# An antibody Fv against a Croceicoccus PqqD family protein

The starting design was an antibody Fv modelled against a PqqD family protein from Croceicoccus. Its heavy-chain loops lay across the target's strands, with CDR-H3 reaching the neighbouring helices and the light chain supplying a polar rim.

Target sequence: MISKCEGSYVETEVDGEVVLMNVDTGTFFSLEGTALDVWKAIDGAHDEAGIAALLAPQFDESEAQIAQHVGEFIASLAEAGLVQKTAP

Starting design: VH: QVQLVQSGAEVKKPGSSVKVSCKASGGSIIKEIVSWVRQAPGQGLEYLGWIFPLFDIAKYNEKFKGRVTITADKSTSTAYMELSSLRSEDTAVYYCARVGAHRYIYDDWLAYWGQGTMVTVSS VL: DVVMTQSPLSLPVTLGQPASISCRSSQSLLQSNGNTYLYWFQQRPGQSPRRLIYKVSNRDSGVPDRFSGSGSGTDFTLKISRVEAEDVGVYYCMQRSGSTLTFGQGTKLEIK

Predicted complex (target, then binder):
């Protein structure tokens, strides 16, 4: 399951985007569109495939293509210390 | 593309303070990390600190022991670096620089630099 | 604190010949996230520094492909395959650990 690392980042919305920053490193993300949808779907109750399935109805792409984009984005968030994999 | 334009050269006496400005043009610094670096004549580069105006978070090089204050004015898209209790050793060119982006990730430090501000401290 | 040591500090080079600049850190720059935040900067005479390389080996946009970076752990190298007259200046490595930045002393490249 994919969950947010609460306490390791700050988050705010500005001009329709969400900005996330790792408080220790200063690495930050500016999220809009699909990236923002993925971020909102991370709830600790879904894995990458589950998140892709939640989002698939919104797009014309195949579920497999969406799962790839979701996986790449989640990997970036994990690398920055903003999300983690938790056991079911 | 956001450009960084710094204030002009300054001559200061020991014990005083200097405040250097770094103004963004062609955009805003609100969603930017702005870093400050200095270079004494004939010397290398030295990091001072940075600010992220959106979160009002600033971090400092501990070497300066609270002599450096970094602030930003969101309404004018201007960052400031103030150095107090000036000494002759603080004579340097002071640069601001901002982070670069790689898609939605901002971790490319010191990607774009201002033109520099010469600060001369002499008695 | 991490100390960055460059060698050589002065590098006279013949036009068209290769140049190599070494940068060594006092401790491994490999972060827990698997990234290595090692950067190279060029400062031409009378100009602001310009970033050439980010994260060890990635060239910035507009940087000629004759510049390349490599290395890992504590040992890093900037190479110029064929030096041109415009390459004169001082080259700095820099590391980032968390939000702390440290520069090397600089290497002055000159045409002999």
């Amino acid at each position: 399951m994919i969950s947010k690392c609460e306490g390791s980042y700050v988050e705010t919305e500005v001009d329709g985007e969400v900005v996330l920053m790792n408080v220790d490193t200063g690495t930050f993300f500016s999220l809009e569109g699909t990236a923002l949808d993925v971020w909102k779907a991370i709830d600790g109750a879904h894995d990458e495939a589950g998140i892709a399935a939640l989002l698939a109805p919104q797009f014309d792409e195949s579920e497999a293509q969406i799962a790839q984009h979701v996986g790449e984005f989640i990997a970036s968030l994990a690398e920055a210390g903003l999300v983690q994999k938790t056991a079911p | 593309q956001v450009q960084l334009v710094q204030s002009g050269a300054e001559v200061k006496k020991p014990g005083s303070s200097v405040k250097v400005s770094c103004k963004a043009s062609g955009g805003s610094i609100i969603k930017e990390i702005v870093s400050w670096v200095r270079q004494a004549p004939g010397q290398g580069l030295e990091y001072l600190g940075w600010i992220f105006p959106l979160f009002d978070i600033a971090k400092y090089n501990e070497k300066f022991k609270g002599r450096v204050t970094i602030t930003a004015d969101k309404s004018t898209s201007t960052a400031y670096m103030e150095l107090s209790s000036l000494r002759s050793e603080d004579t340097a060119v002071y640069y601001c620089a901002r982070v670069g982006a790689h898609r939605y990730i901002y971790d490319d430090w010191l990607a774009y630099w201002g033109q520099g501000t010469m600060v001369t401290v002499s008695s | 604190d991490v100390v960055m040591t460059q060698s050589p500090l002065s590098l006279p080079v013949t036009l068209g010949q290769p140049a190599s600049i070494s940068c060594r850190s006092s401790q491994s720059l490999l972060q827990s996230n698997g990234n290595t935040y090692l950067y190279w900067f060029q400062q031409r005479p009378g100009q602001s520094p310009r970033r050439l390389i980010y994260k060890v080996s990635n060239r910035d946009s507009g940087v000629p492909d004759r510049f390349s970076g490599s290395g890992s752990g504590t040992d890093f190298t900037l190479k110029i395959s064929r030096v041109e007259a415009e390459d004169v200046g001082v080259y700095y490595c820099m590391q980032r650990s968390g939000s702390t930045l440290t520069f090397g002393q600089g290497t002055k490249l000159e045409i002999k």

All structures and binding effects described here were computed, and none was measured. Residues are numbered sequentially along each chain, without an antibody numbering scheme.

Heavy-chain Phe52, Leu54, Phe55 and Ile57 covered a hydrophobic patch around target Val19 and Met21, while heavy-chain Lys31 formed a salt bridge with target Glu17. Heavy-chain Tyr104 and Tyr106 made backbone hydrogen bonds with target Ser30 and Phe28, respectively. Light-chain Asn33 and Asn35 met target Glu79, and light-chain Arg96 reached target Thr25 and Thr27. Each mutant was built on the best design so far, the incumbent, and compared with it.

## CDR-H3 along the target strand

Heavy-chain p.Ile105Lys was predicted to be beneficial and became the incumbent. The isoleucine had rested against target Phe29 and Ser76. Lysine kept the Phe29 contact, exchanged Ser76 for Thr27 and formed a salt bridge with Glu79 on a target helix. It probably suited this site because its hydrocarbon stem could lie on the strand while its charged tip reached the acid.

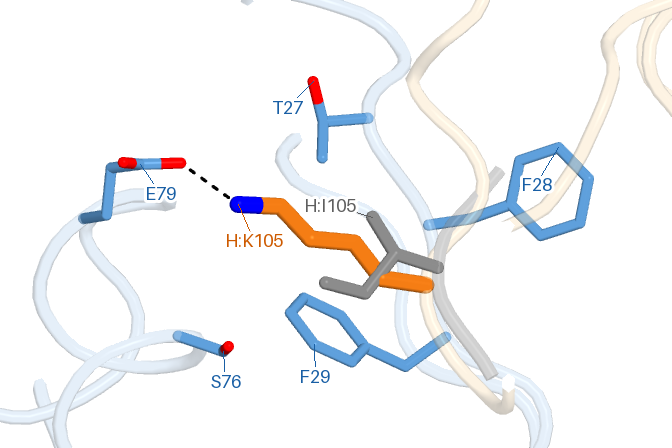
Heavy-chain p.Ile105Lys, with the old side chain in gray, the new one in orange and target residues, including Thr27, Phe29, Ser76 and Glu79, in blue. Here and below, any dashes link polar atoms that lie close in one sampled model; a bond that most other predictions lack is treated as absent in the text.

Heavy-chain p.Tyr106Asn was predicted to be neutral and was not kept. Asparagine preserved both the backbone hydrogen bond and the packing with target Phe28, which heavy-chain Glu32 now also touched. The tyrosine ring therefore seemed dispensable.

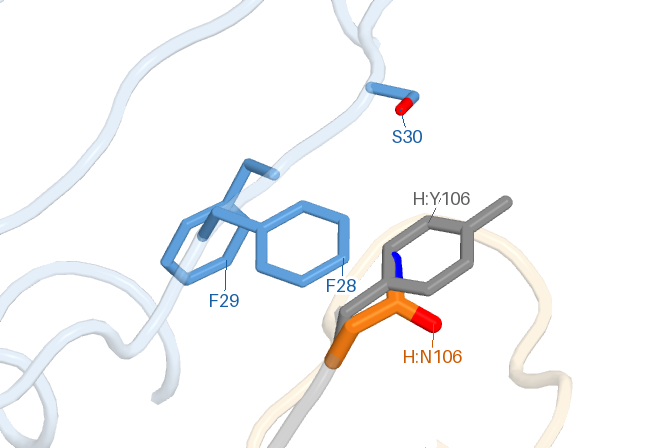
Heavy-chain p.Tyr106Asn beside target Phe28, Phe29 and Ser30.

The heavy-chain p.Lys105Asn mutant was a poorer predicted binder. The shorter, uncharged side chain still met target Phe29 but lost Thr27 and the salt bridge to Glu79. This supported the idea that reach and positive charge mattered here, and lysine stayed.

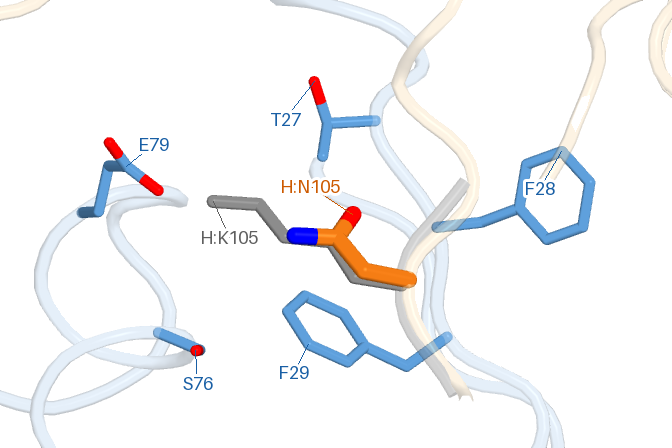
Heavy-chain p.Lys105Asn with target Thr27, Phe29, Ser76 and Glu79.

With heavy-chain p.Val99Gln, the Fv was predicted to bind more weakly. Glutamine lay against target Phe28 as valine had, but light-chain Arg96 lost its hydrogen bonds to target Thr25 and Thr27. A longer, polar residue at the base of CDR-H3 may have disturbed the neighbouring light-chain loop.

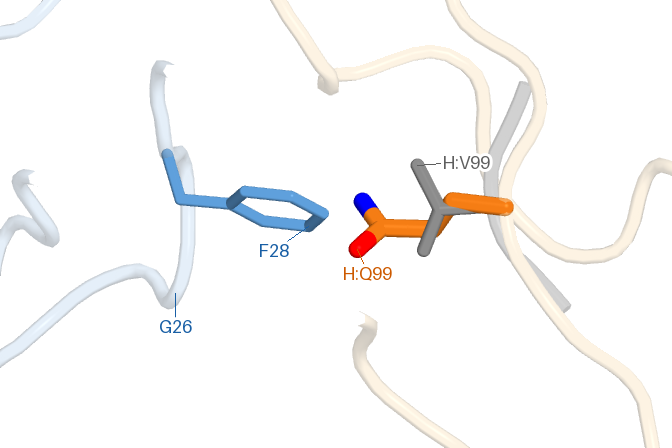
Heavy-chain p.Val99Gln near target Gly26 and Phe28.

## The heavy-chain loops across the strands and helix

Heavy-chain p.Glu32Met, in CDR-H1, was inferior by the score. Glutamate and methionine both only grazed target Phe28, so the more hydrophobic side chain brought no new packing. The contacts did not explain the decline.

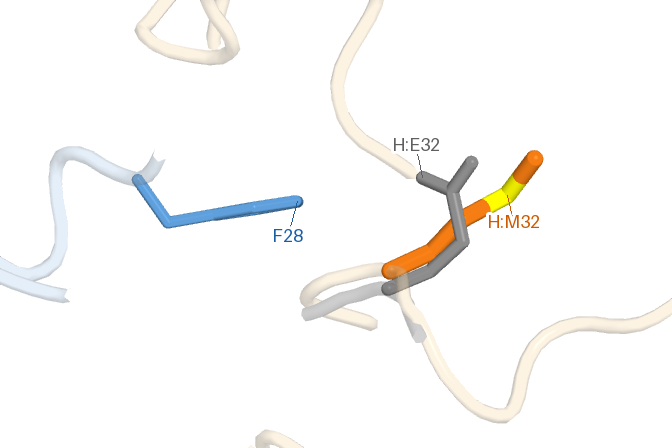
Heavy-chain p.Glu32Met beside target Phe28.

In CDR-H2, heavy-chain p.Phe55Trp was predicted to be strongly deleterious. Tryptophan covered the same target residues as phenylalanine: Val10, Glu11, Thr12, Val19 and Met21. Elsewhere, light-chain Arg96 lost its hydrogen bond to target Thr27. The larger ring found no new partner and may have shifted the Fv, although the contacts alone did not account for so large a penalty.

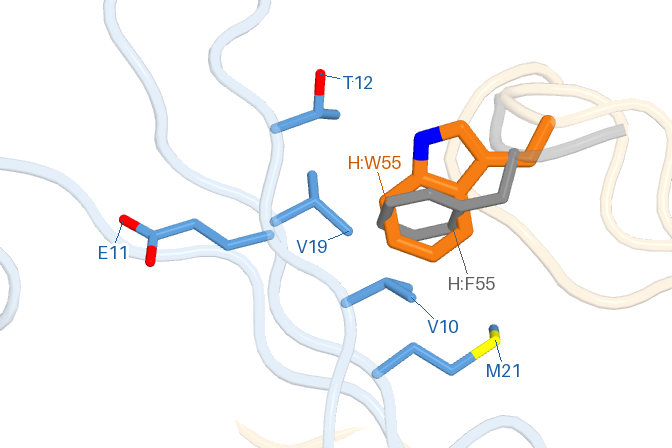
Heavy-chain p.Phe55Trp with target Val10, Glu11, Thr12, Val19 and Met21.

Heavy-chain p.Ile33Val was predicted to be harmless, leaving the incumbent in place. The smaller CDR-H1 side chain stayed on target Phe28 but no longer reached Gly26, while heavy-chain Glu32 gained contact with Phe28. The position apparently tolerated a slightly smaller hydrophobic residue.

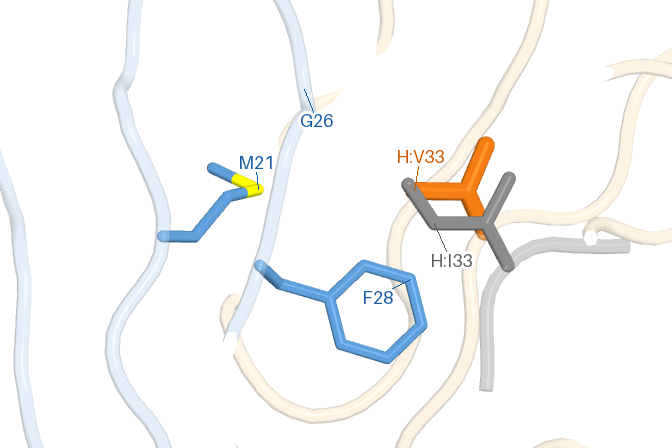
Heavy-chain p.Ile33Val near target Met21, Gly26 and Phe28.

Back in CDR-H3, heavy-chain p.Tyr106Arg gave a poorer predicted binder. Arginine made no stable target contact, forfeiting the backbone bond and packing with Phe28. Heavy-chain Tyr104 also lost its backbone bond to target Ser30, and heavy-chain Leu54 and Asp107 parted from target Val14 and Thr27, respectively. A new contact between heavy-chain Ala101 and target Phe28 did not compensate. The long, charged residue seemed to have loosened the loop's pairing with the strand.

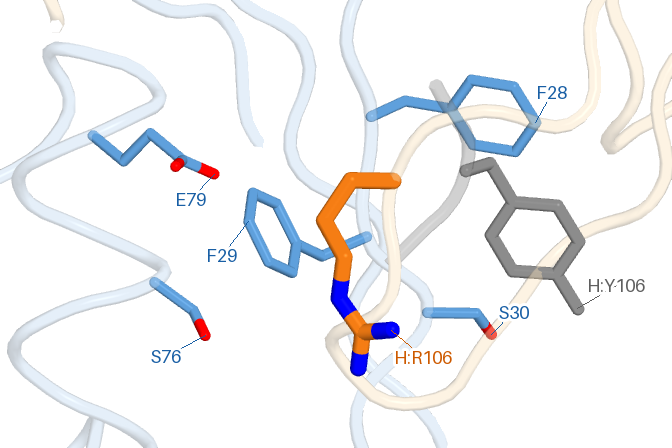
Heavy-chain p.Tyr106Arg with target Phe28, Phe29, Ser30, Ser76 and Glu79.

Heavy-chain p.Arg103Phe was predicted to be very harmful. Arginine had only brushed Glu72 on a target helix, and phenylalanine found no lasting partner. The mutant fared badly even though heavy-chain Asp107 no longer sat near the like charge of target Glu79. Lost long-range attraction to this acidic surface was a possible cause, but the sparse contacts could not establish it.

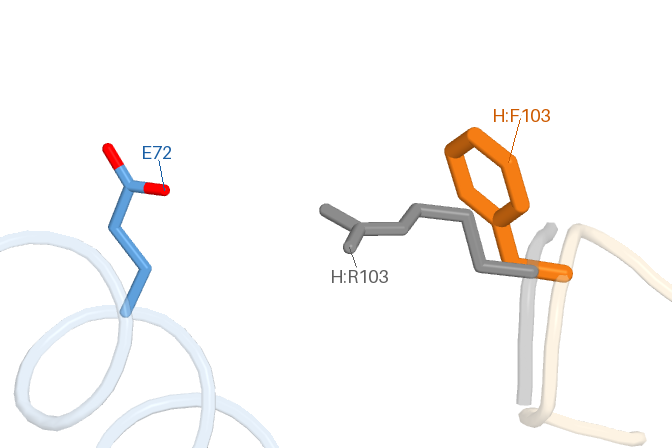
Heavy-chain p.Arg103Phe near target Glu72.

The heavy-chain p.Phe52Trp mutant was far inferior by the score. The CDR-H2 phenylalanine had nestled among target Val19, Met21 and Phe28. With tryptophan, the complex could not be modelled reliably, so its contacts were unknown. The larger ring may have been too bulky for that site.

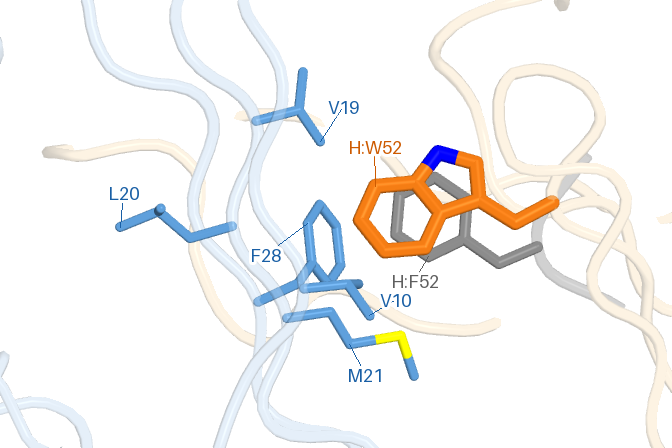
Heavy-chain p.Phe52Trp with target Val19, Met21 and Phe28.

## CDR-L3 and the edge of CDR-H1

Light-chain p.Arg96Lys was predicted to bind more tightly and was carried forward alongside heavy-chain Lys105. Arginine had hydrogen-bonded to target Thr27 and the backbone of Thr25, whereas lysine kept only the Thr25 bond. The contacts thus did not explain the gain, though a smaller charged group may have fitted more easily beside the target loop. The result also cautioned against blaming earlier declines on the lost Thr27 bond alone.

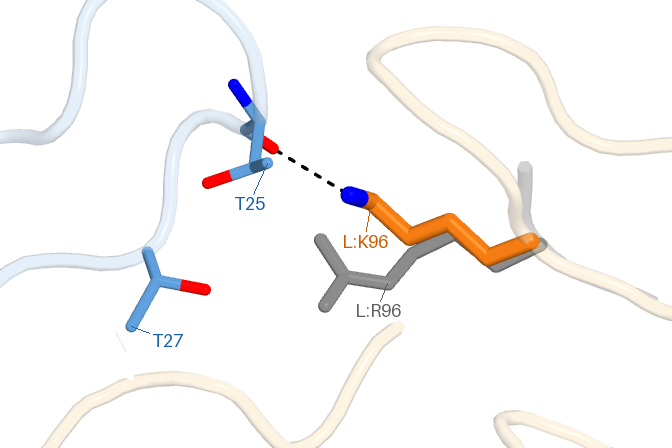
Light-chain p.Arg96Lys beside target Thr25 and Thr27.

Next door, light-chain p.Ser97Gln was predicted to be neutral and was set aside. Neither residue engaged the target consistently, so the longer polar side chain apparently had nothing to add.

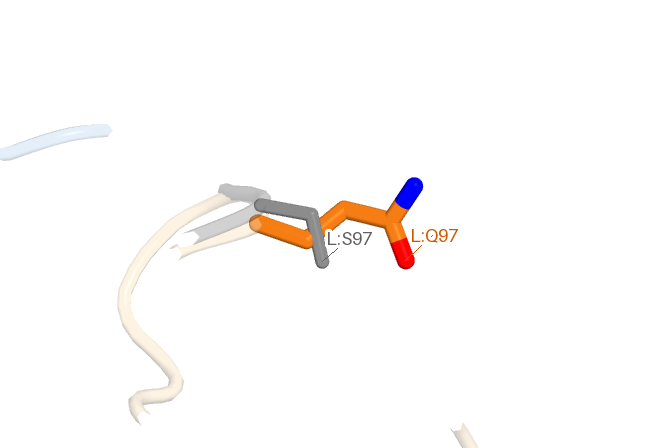
Light-chain p.Ser97Gln, with no target residue close enough to be drawn.

Heavy-chain p.Ile29Leu was level with the incumbent by the score and did not replace it. Neither isomer held a contact with the target. Nearby, the packing against target Val14 passed from heavy-chain Lys31 to heavy-chain Ile30, suggesting a small CDR-H1 adjustment with little net effect.

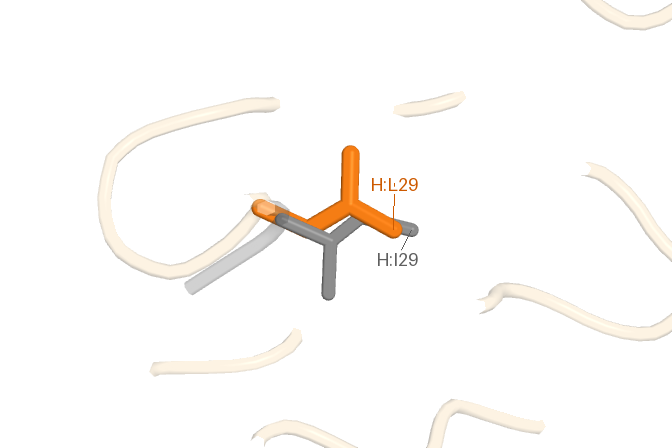
Heavy-chain p.Ile29Leu, with no target residue near enough to show.

Light-chain p.Ser99Arg was predicted to be deleterious. Serine had shared a backbone hydrogen bond with target Asp24 in the incumbent, but arginine merely skimmed that residue. Heavy-chain Lys59 also lost its bond to the backbone of target Val23, although heavy-chain Trp50 gained contact with target Met21. Placing a positive charge near an aspartate yielded no salt bridge, and the added bulk probably hindered close approach to the target loop.

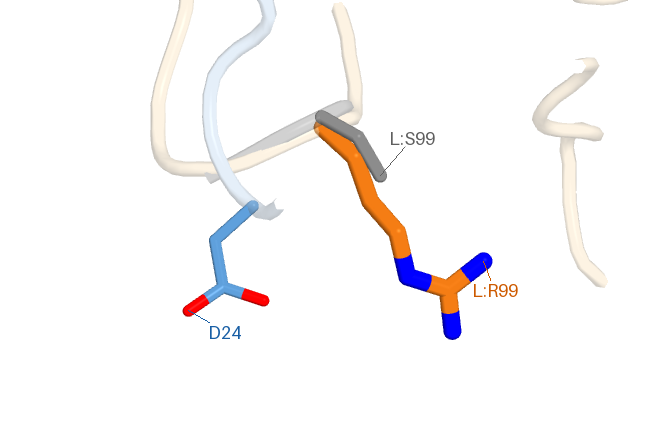
Light-chain p.Ser99Arg beside target Asp24.

## CDR-H3 and the CDR-H2 patch

Heavy-chain p.Tyr106Phe was an equivalent predicted binder, so tyrosine stayed. Phenylalanine retained the backbone bond and packing with target Phe28. Consistent with the asparagine mutant, the tyrosine hydroxyl appeared to contribute little.

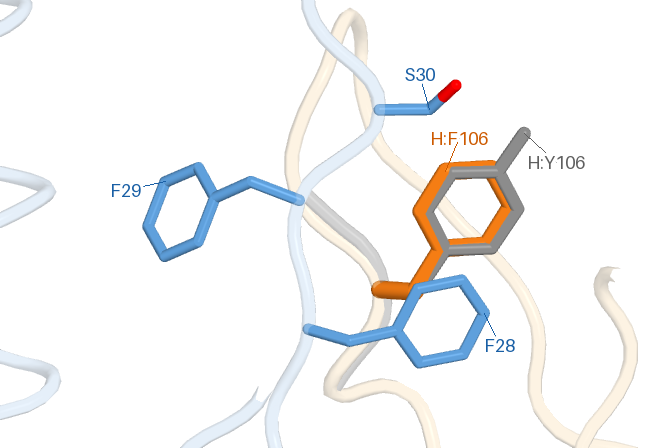
Heavy-chain p.Tyr106Phe with target Phe28, Phe29 and Ser30.

Heavy-chain p.Ala101Gly was superior by the score and joined the two lysine edits in the incumbent. Neither alanine nor glycine touched the target persistently, and the only new contact lay between heavy-chain Ile57 and target Val10. Any benefit was presumably indirect. Glycine allows backbone angles that alanine disfavors, which may have let CDR-H3 settle with less strain.

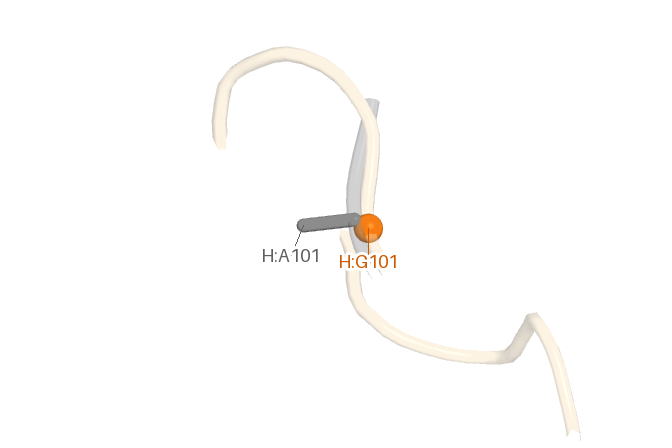
Heavy-chain p.Ala101Gly, with no target residue within drawing range.

The heavy-chain p.Tyr106Ile mutant was predicted to bind more weakly. Isoleucine kept the backbone bond and packing with target Phe28 and even added Phe29, so the contacts left the decline unexplained. Unlike tyrosine, phenylalanine and asparagine, it branches right beside the backbone, a shape that may have fitted this loop poorly.

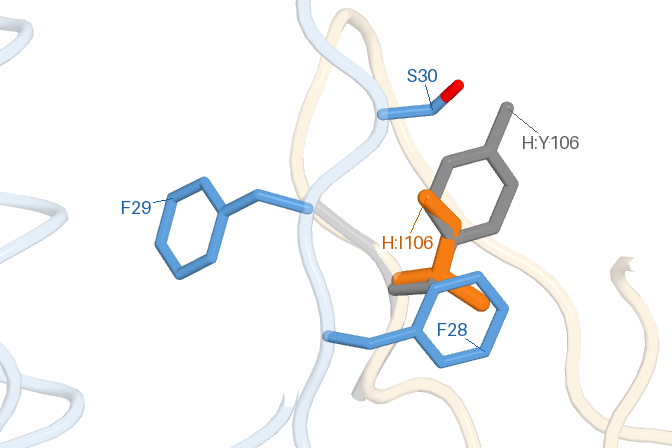
Heavy-chain p.Tyr106Ile beside target Phe28, Phe29 and Ser30.

Tried again on the updated incumbent, heavy-chain p.Phe55Trp was predicted to be neutral and was not adopted. Tryptophan kept phenylalanine's partners, added target Leu20 and hydrogen-bonded to target Thr12, while heavy-chain Ile57 lost target Val10. These changes may have offset one another. The same edit had been strongly deleterious in the prediction made before light-chain Lys96 and heavy-chain Gly101 arrived. Its effect therefore seemed to depend on the background, though neither residue could be credited alone.

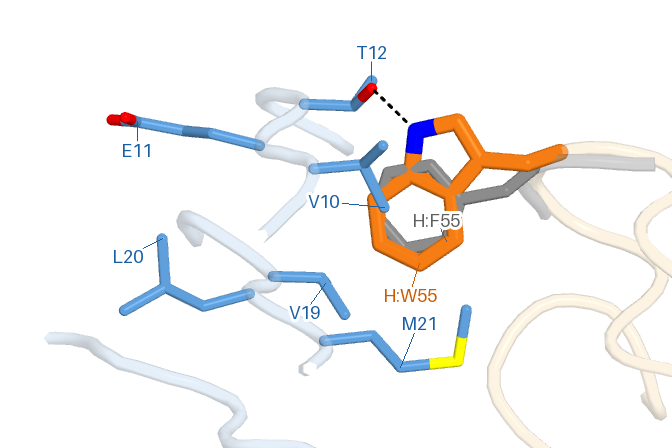
Heavy-chain p.Phe55Trp with target Val10, Thr12, Val19, Leu20 and Met21.

## The whole interface

The best design carried heavy-chain p.Ala101Gly/p.Ile105Lys and light-chain p.Arg96Lys. It was a far better predicted binder than the starting Fv, and its interface was modelled with confidence.

Final design: VH: QVQLVQSGAEVKKPGSSVKVSCKASGGSIIKEIVSWVRQAPGQGLEYLGWIFPLFDIAKYNEKFKGRVTITADKSTSTAYMELSSLRSEDTAVYYCARVGGHRYKYDDWLAYWGQGTMVTVSS VL: DVVMTQSPLSLPVTLGQPASISCRSSQSLLQSNGNTYLYWFQQRPGQSPRRLIYKVSNRDSGVPDRFSGSGSGTDFTLKISRVEAEDVGVYYCMQKSGSTLTFGQGTKLEIK

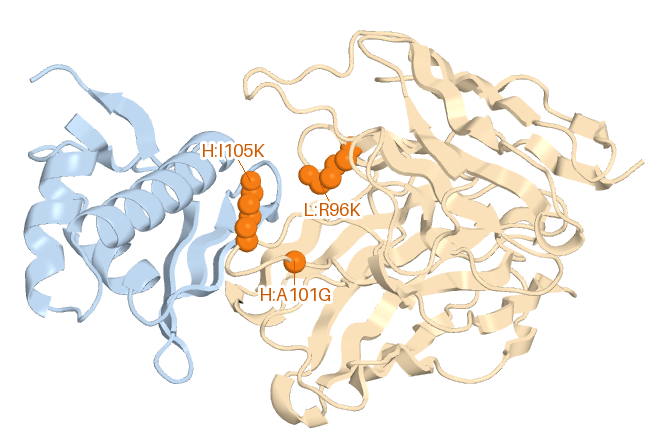
The whole final complex, with the target in pale blue, the binder in pale orange and the side chains that differ from the start as orange spheres.

The predictions favored a binder that covered the target's hydrophobic strand face, around Val19, Met21 and Phe28, with heavy-chain Ile33, Phe52, Leu54, Phe55 and Ile57. Valine served equally at heavy-chain 33, but enlarging the rings did not pay: tryptophan was strongly disfavored at 52 and at best neutral at 55.

In heavy-chain CDR-H3, they favored backbone pairing of positions 104 and 106 with target Ser30 and Phe28. Tyrosine, phenylalanine or asparagine suited 106, whereas arginine and isoleucine did not. The loop did best with a long, positive lysine at 105 reaching target Glu79, glycine at 101, arginine rather than phenylalanine at 103, and valine rather than glutamine at 99.

At the rim, they favored lysine at light-chain 96 and a small serine at light-chain 99, both bonding to the target loop's backbone, and glutamate over methionine at heavy-chain 32. The main things to avoid were added bulk at already filled sites and side chains that disrupted backbone hydrogen bonds to the target.